# Minibinder mutations against adenosylmethionine decarboxylase

Target, adenosylmethionine decarboxylase: MNTSGIQSIAVKVSGSNSALLDDADGLQKLMRDIAEAAGLHHLESVTHQFSPQGISAALLLSESHIAIHTWPESGVAYIAMTTCKMLDDDKLQQIKELAAQLLGAKNIIMKEMTL

Starting minibinder: SNNLFNKSISILEQHLEGDIEYIEQLAREALAAGEISEAELAKVFAQVEEIRELLEEVVEEVRAN

Predicted complex (target, then binder):
């Protein structure tokens, strides 16, 4: 069964290294790696660097988007993805592992909604 | 940092609420069209609530610092 559903994924990352959370290029790479794992092609990206630290970034995909927000002082990041291409549990676990590894997370929680 | 901090939280909350409203509307339309059941609609709303709770955890943890 294909093409008629929506899936939303929310990921909370905590205990992460503050330098990794303030690395805009690394965060864009993470979002591109997530898109590749999901089998999606990216179109455009945007990054906003807050002062003194912290990033809001987004990656527009052909039928989806990924956003990430970071708070380096707290060691926390939030990743959101809404997609029309349904991801199975193996893909979701792969995305969770990508985020944990790249951000050096001590804890990671993923929640999903499937319509 | 406090003003920019609150601004980034507000941006996240606005994006999430927009996505949630869109998803809830699609789910109601699918129910009305007979494409999902009442039980499936209830499951969607419960999953959305779990996502809201996760965002609340982020806000609490960020504000504690």
């Amino acid at each position: 069964m294909n093409t008629s559903g929506i899936q939303s994924i929310a990921v909370k990352v905590s205990g992460s290294n503050s330098a990794l959370l303030d690395d805009a290029d690394g965060l864009q790479k993470l979002m591109r790696d997530i898109a590749e794992a999901a089998g999606l092609h990216h179109l455009e990206s945007v990054t906003h660097q807050f002062s003194p630290q912290g990033i809001s970034a987004a990656l527009l995909l052909s039928e989806s988007h990924i956003a990430i927000h970071t708070w380096p002082e707290s060691g926390v990041a939030y990743i959101a993805m809404t997609t029309c291409k349904m991801l199975d549990d193996d893909k979701l676990q792969q995305i969770k592992e990508l985020a944990a590894q790249l951000l050096g997370a001590k804890n990671i929680i993923m929640k999903e909604m499937t319509l | 940092s406090n003003n920019l901090f609150n601004k980034s939280i507000s941006i996240l909350e606005q994006h999430l609420e927009g996505d949630i409203e869109y998803i809830e509307q699609l789910a109601r339309e699918a129910l009305a069209a007979g494409e999902i059941s009442e039980a499936e609609l209830a499951k969607v709303f419960a999953q959305v609530e779990e996502i809201r709770e996760l965002l609340e955890e982020v806000v609490e943890e960020v504000r504690a610092n």

All structures and changes in binding described here are computed predictions, unconfirmed by measurement.

## Step 1: L4E

What happens when Leu4, in the binder's first helix, becomes glutamate?

Prediction: L4E is predicted to be advantageous and joins the running best. Leu4 rests against target Ser51. Glu4 keeps that contact, hydrogen-bonds to the Ser51 backbone and reaches target Phe50, as does binder Ile11. A side chain that accepts hydrogen bonds may suit this target loop better than a purely hydrophobic one.

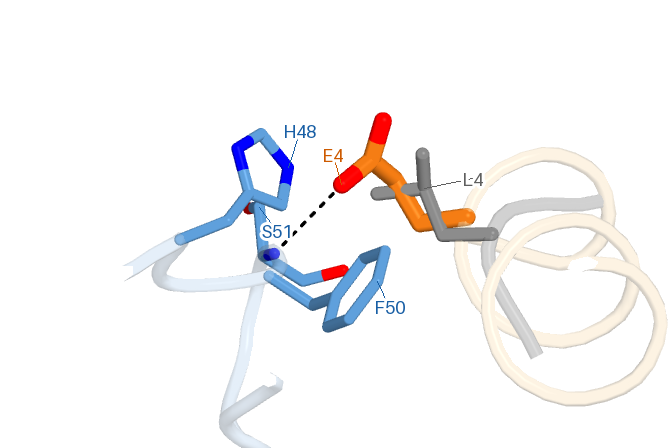
L4E beside target His48, Phe50 and Ser51, with the old side chain gray, the new one orange and target residues blue. Throughout, dashed lines are the polar contacts of just the one model drawn; the discussion ignores those that don't recur across predictions.

## Step 2: Q47L

How does leucine compare with Gln47 in the binder's second helix?

Prediction: The predicted effect of Q47L is strongly negative. Both side chains lie against target Met113, but leucine cannot reproduce glutamine's hydrogen bond to the target's Thr114 backbone. That loss probably matters, and a new salt bridge from binder Glu50 to target Lys111 does not compensate.

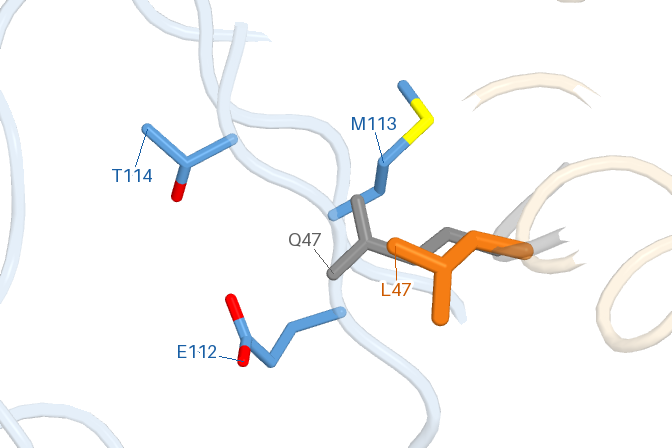
Q47L with target Glu112, Met113 and Thr114.

## Step 3: V48G

What follows from removing the side chain of binder Val48, in the second helix?

Prediction: V48G is predicted to be tolerated, but is not carried forward. Valine and glycine alike only graze target Met113, so there seems little packing to lose. Elsewhere, binder Asp19 gains a hydrogen bond to target Thr82, while binder Glu4 loses its bond to target Ser51.

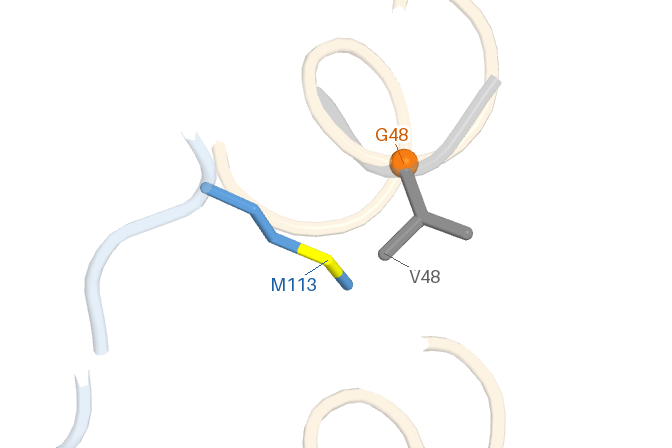
V48G next to target Met113.

## Step 4: I36A

How does the binder respond when its loop residue Ile36 becomes alanine?

Prediction: I36A is predicted to be damaging. Isoleucine brushes target Leu115, whereas alanine makes no lasting contact. So light a contact hardly explains the result; the larger side chain may also support the turn between the binder's helices.

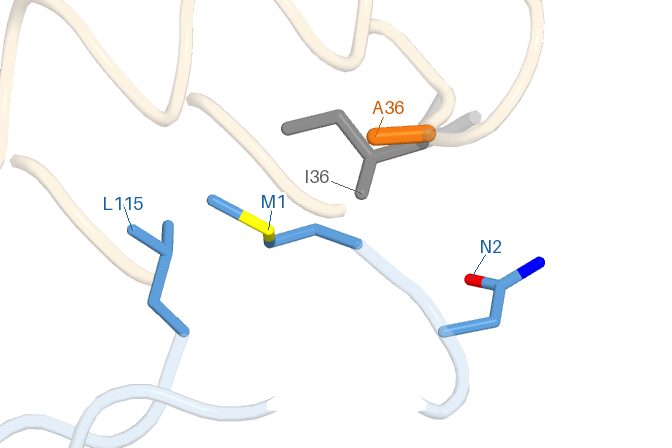
I36A near target Met1, Asn2 and Leu115.

## Step 5: L12Q+L26W

What if two leucines in the binder's first helix become glutamine and tryptophan?

Prediction: L12Q+L26W has a negative predicted effect. Binder Leu12 nestles among target His69, Trp71 and Tyr78. Gln12 trades Tyr78 for target Phe50 and hydrogen-bonds to target Ser56 and Trp71. Binder Trp26 presses on target Met1, Ile6 and Leu115, where leucine only skimmed the latter two. Burying a polar amide among aromatic rings may cost more than these contacts repay, although neither mutation is tested alone.

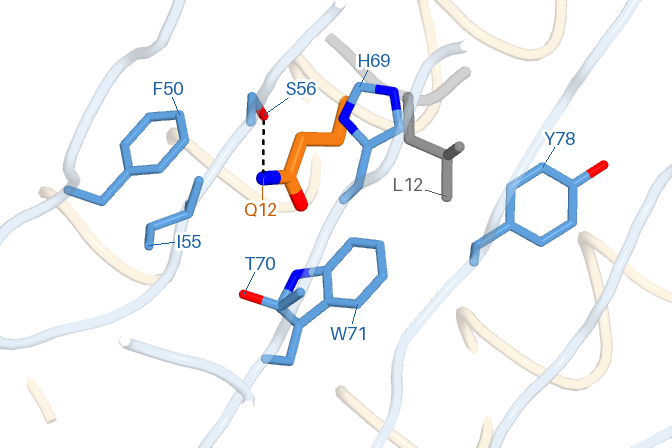
L12Q among target Phe50, Ser56, His69, Trp71 and Tyr78.

## Step 6: Q47W+N65H

What comes of tryptophan at binder position 47 together with histidine at the binder's C-terminus?

Prediction: Q47W+N65H is predicted to be damaging. Trp47 touches target Ser8 and Met113 but forfeits the backbone hydrogen bond to target Thr114. His65 sits against target Ser74, as asparagine did. The missing bond echoes step 2, though a contribution from N65H cannot be excluded.

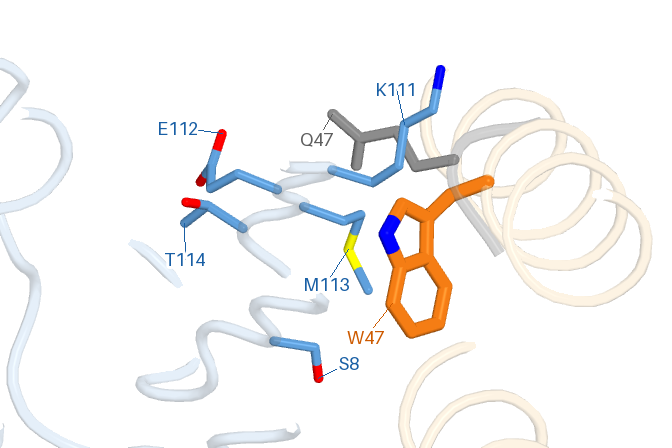
Q47W with target Ser8, Met113 and Thr114.

## Step 7: L54I

Does it matter whether binder position 54, in the second helix, holds leucine or isoleucine?

Prediction: For L54I, the predicted effect is negative. Leu54 spans target Ala10, Val11, Lys12, Ile109 and Lys111. Isoleucine picks up target Tyr78 but lets go of Ala10 and Val11. Since the isomers are similarly hydrophobic, branching nearer the backbone probably fits these strands less well.

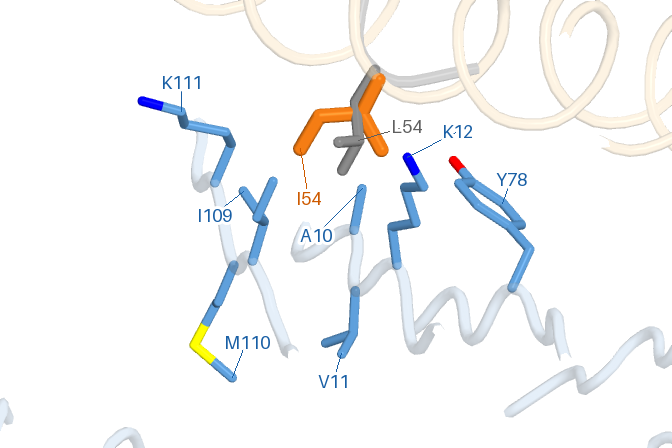
L54I facing target Ala10, Val11, Lys12, Tyr78, Ile109 and Lys111.

## Step 8: V62H

How does histidine fare in place of Val62, near the end of the binder's second helix?

Prediction: V62H is predicted to be severely damaging. Valine sits on target Trp71 and Val76. Histidine keeps Trp71 and hydrogen-bonds to target Ser74, but leaves Val76. This patch appears to prefer compact hydrophobic packing to an extra polar bond.

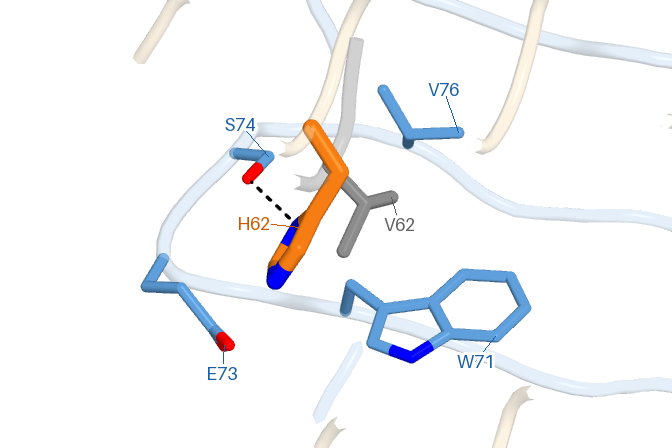
V62H beside target Trp71, Ser74 and Val76.

## Step 9: E40L+V44K

What results from placing leucine and lysine early in the binder's second helix?

Prediction: The predicted effect of E40L+V44K is strongly negative. Beforehand, binder Glu40 has no stable target contact, while binder Val44 leans on target Met113 and Leu115. The variant cannot be placed reliably, so its contacts are unknown. A charge against that hydrophobic pair is a plausible cause, but E40L may contribute.

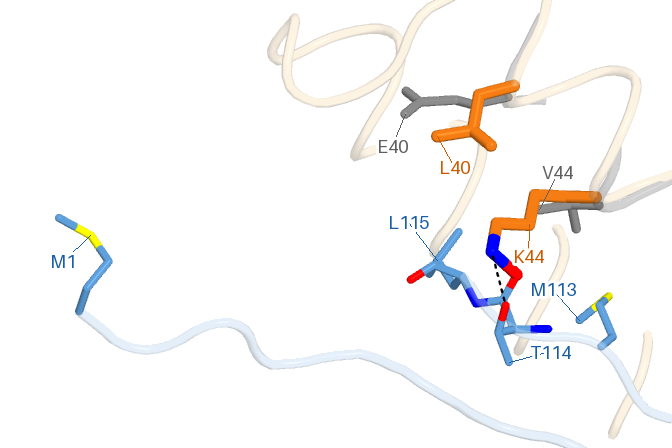
E40L+V44K near target Met1, Met113, Thr114 and Leu115.

## Step 10: V58W+E61S

What about tryptophan and serine farther along the same binder helix?

Prediction: V58W+E61S is predicted to be highly damaging. In the running best, Val58 fits against target Lys12, Trp71 and Tyr78, while Glu61 forms a salt bridge with Lys12 and touches target Val76. No dependable arrangement emerges for the variant. Crowding by tryptophan, loss of the charge pair, or both could be responsible.

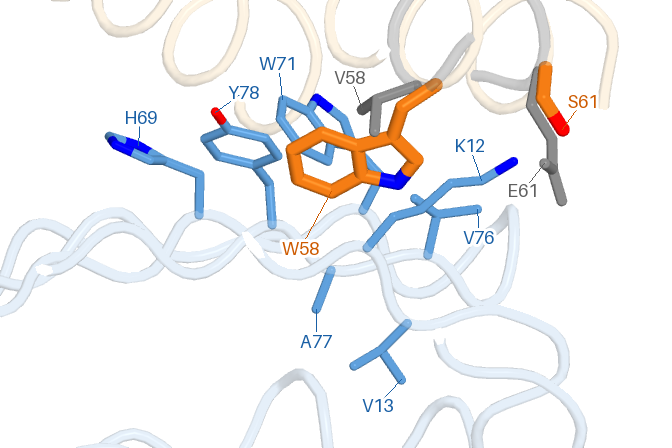
V58W+E61S laid onto the running best's pose, with target Lys12, Trp71, Val76 and Tyr78.

## Step 11: E4L+I51M

What happens when binder position 4 returns to leucine and Ile51, in the second helix, becomes methionine?

Prediction: E4L+I51M has a strongly negative predicted effect. Leu4 retains target Phe50 but loses target Ser51, including the hydrogen bond. Met51 keeps isoleucine's contacts with target Ala10 and Lys111 and adds target Ser8, Glu112 and Met113. Step 1 suggests that E4L explains part of the decline, and methionine's wider reach does not rescue it.

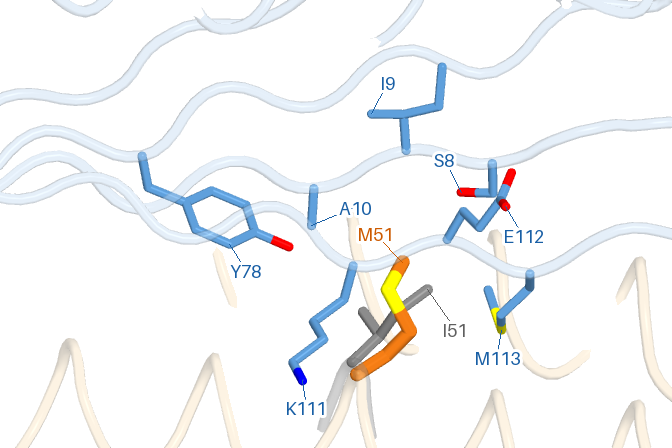
I51M among target Ser8, Ala10, Lys111, Glu112 and Met113.

## Step 12: L54K

How does lysine compare with leucine at binder position 54?

Prediction: L54K is predicted to be severely damaging, and the variant's position on the target is uncertain. Leucine lies against target Ala10, Val11 and Ile109, flanked by target Lys12 and Lys111. Another positive charge here would probably be repelled and disrupt the nonpolar packing.

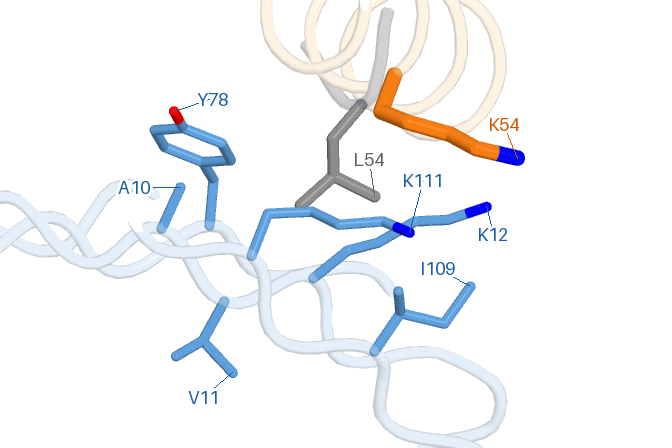
L54K laid onto the running best's pose, with target Ala10, Lys12, Ile109 and Lys111.

## Step 13: H15Q

What does glutamine do in place of His15 in the binder's first helix?

Prediction: The predicted effect of H15Q is neutral, and the running best keeps histidine. His15 lightly touches target His65, Ala67 and His69, while Gln15 hydrogen-bonds to His69. Either polar side chain seems acceptable here.

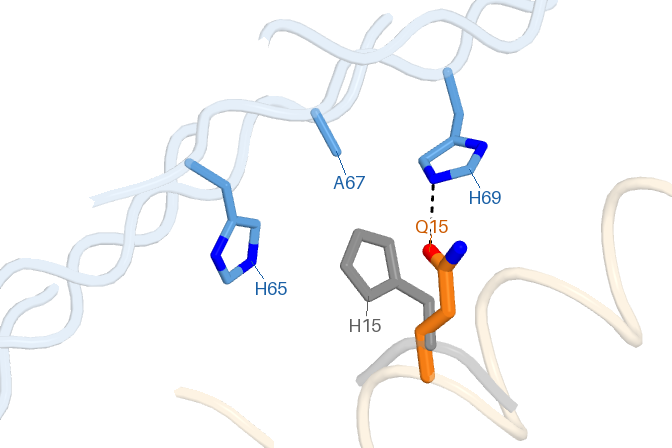
H15Q facing target His65, Ala67 and His69.

## Step 14: E4M+E61I

What if binder Glu4 and Glu61 both become hydrophobic?

Prediction: E4M+E61I is predicted to be damaging. Met4 touches target Phe50 without the bond to target Ser51. Ile61 stays against target Val76 but cannot form a salt bridge with target Lys12. Each mutation removes a polar interaction, so either could account for the decline.

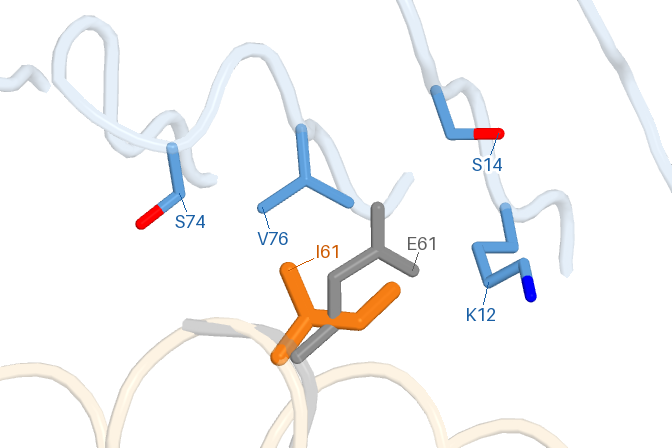
E61I beside target Lys12, Ser14, Ser74 and Val76.

## Step 15: F5L+I23V

How do smaller hydrophobic residues fare at positions 5 and 23 of the binder's first helix?

Prediction: The predicted effect of F5L+I23V is positive, and both mutations enter the running best. Phe5 rests on target Trp71, whereas Leu5 only grazes it and target Glu73. Val23 preserves isoleucine's contact with target Met113. Contacts thin out overall, so they do not explain the gain, and neither mutation can be credited alone.

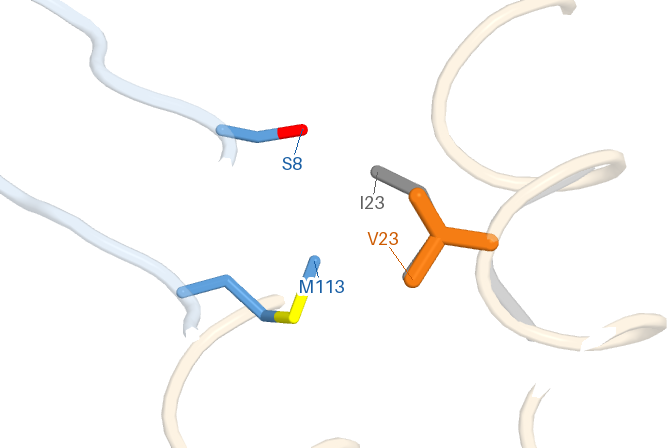
I23V near target Ser8 and Met113.

## Step 16: L16A

What is the effect of shortening binder Leu16, in the first helix, to alanine?

Prediction: L16A is predicted to be advantageous and is carried forward. Both residues make only glancing contact with target Tyr78. Elsewhere, binder Ile20 and Val48 settle onto target Met113 and binder Gln47 reaches target Glu112, while some contacts lapse, including that of binder Val44 with Met113. The smaller side chain may let the helices seat differently.

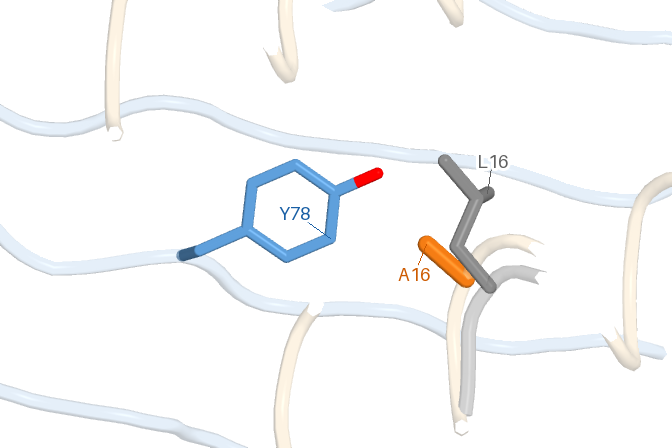
L16A next to target Tyr78.

## The overall best: L4E+F5L+L16A+I23V

This design is predicted to bind far better than the start, with a confidently modelled interface.

Its sequence: SNNELNKSISILEQHAEGDIEYVEQLAREALAAGEISEAELAKVFAQVEEIRELLEEVVEEVRAN

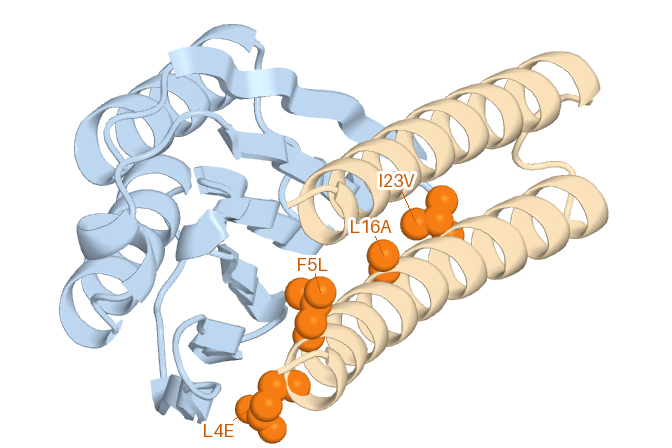
The whole final complex, with the target pale blue, the binder pale orange and the side chains of L4E+F5L+L16A+I23V as orange spheres.

## What this target wants from a binder

The predictions favor modestly sized hydrophobic side chains against the target's strands. Binder Leu54 suits the site between target Lys12 and Lys111, and binder Val62 suits target Trp71 and Val76. Ile36 is preferred over alanine in the binder's loop. Paired mutations give less certain support to binder Leu12, Val44 and Val58.

Around this core, the predictions favor polar partners: binder Gln47 for the target's Thr114 backbone, binder Glu4 for the target's Ser51 loop and, more tentatively, binder Glu61 for target Lys12. On the binder's first helix, Ala16 and the combination of Leu5 and Val23 are favored over their larger predecessors. Binder positions 15 and 48 tolerate the substitutions tried.

The predictions argue against lysine or isoleucine at binder position 54, histidine at 62 and hydrophobic replacements at 47, and probably against bulky or polar residues elsewhere in the core. Extra contacts alone do not ensure stronger predicted binding.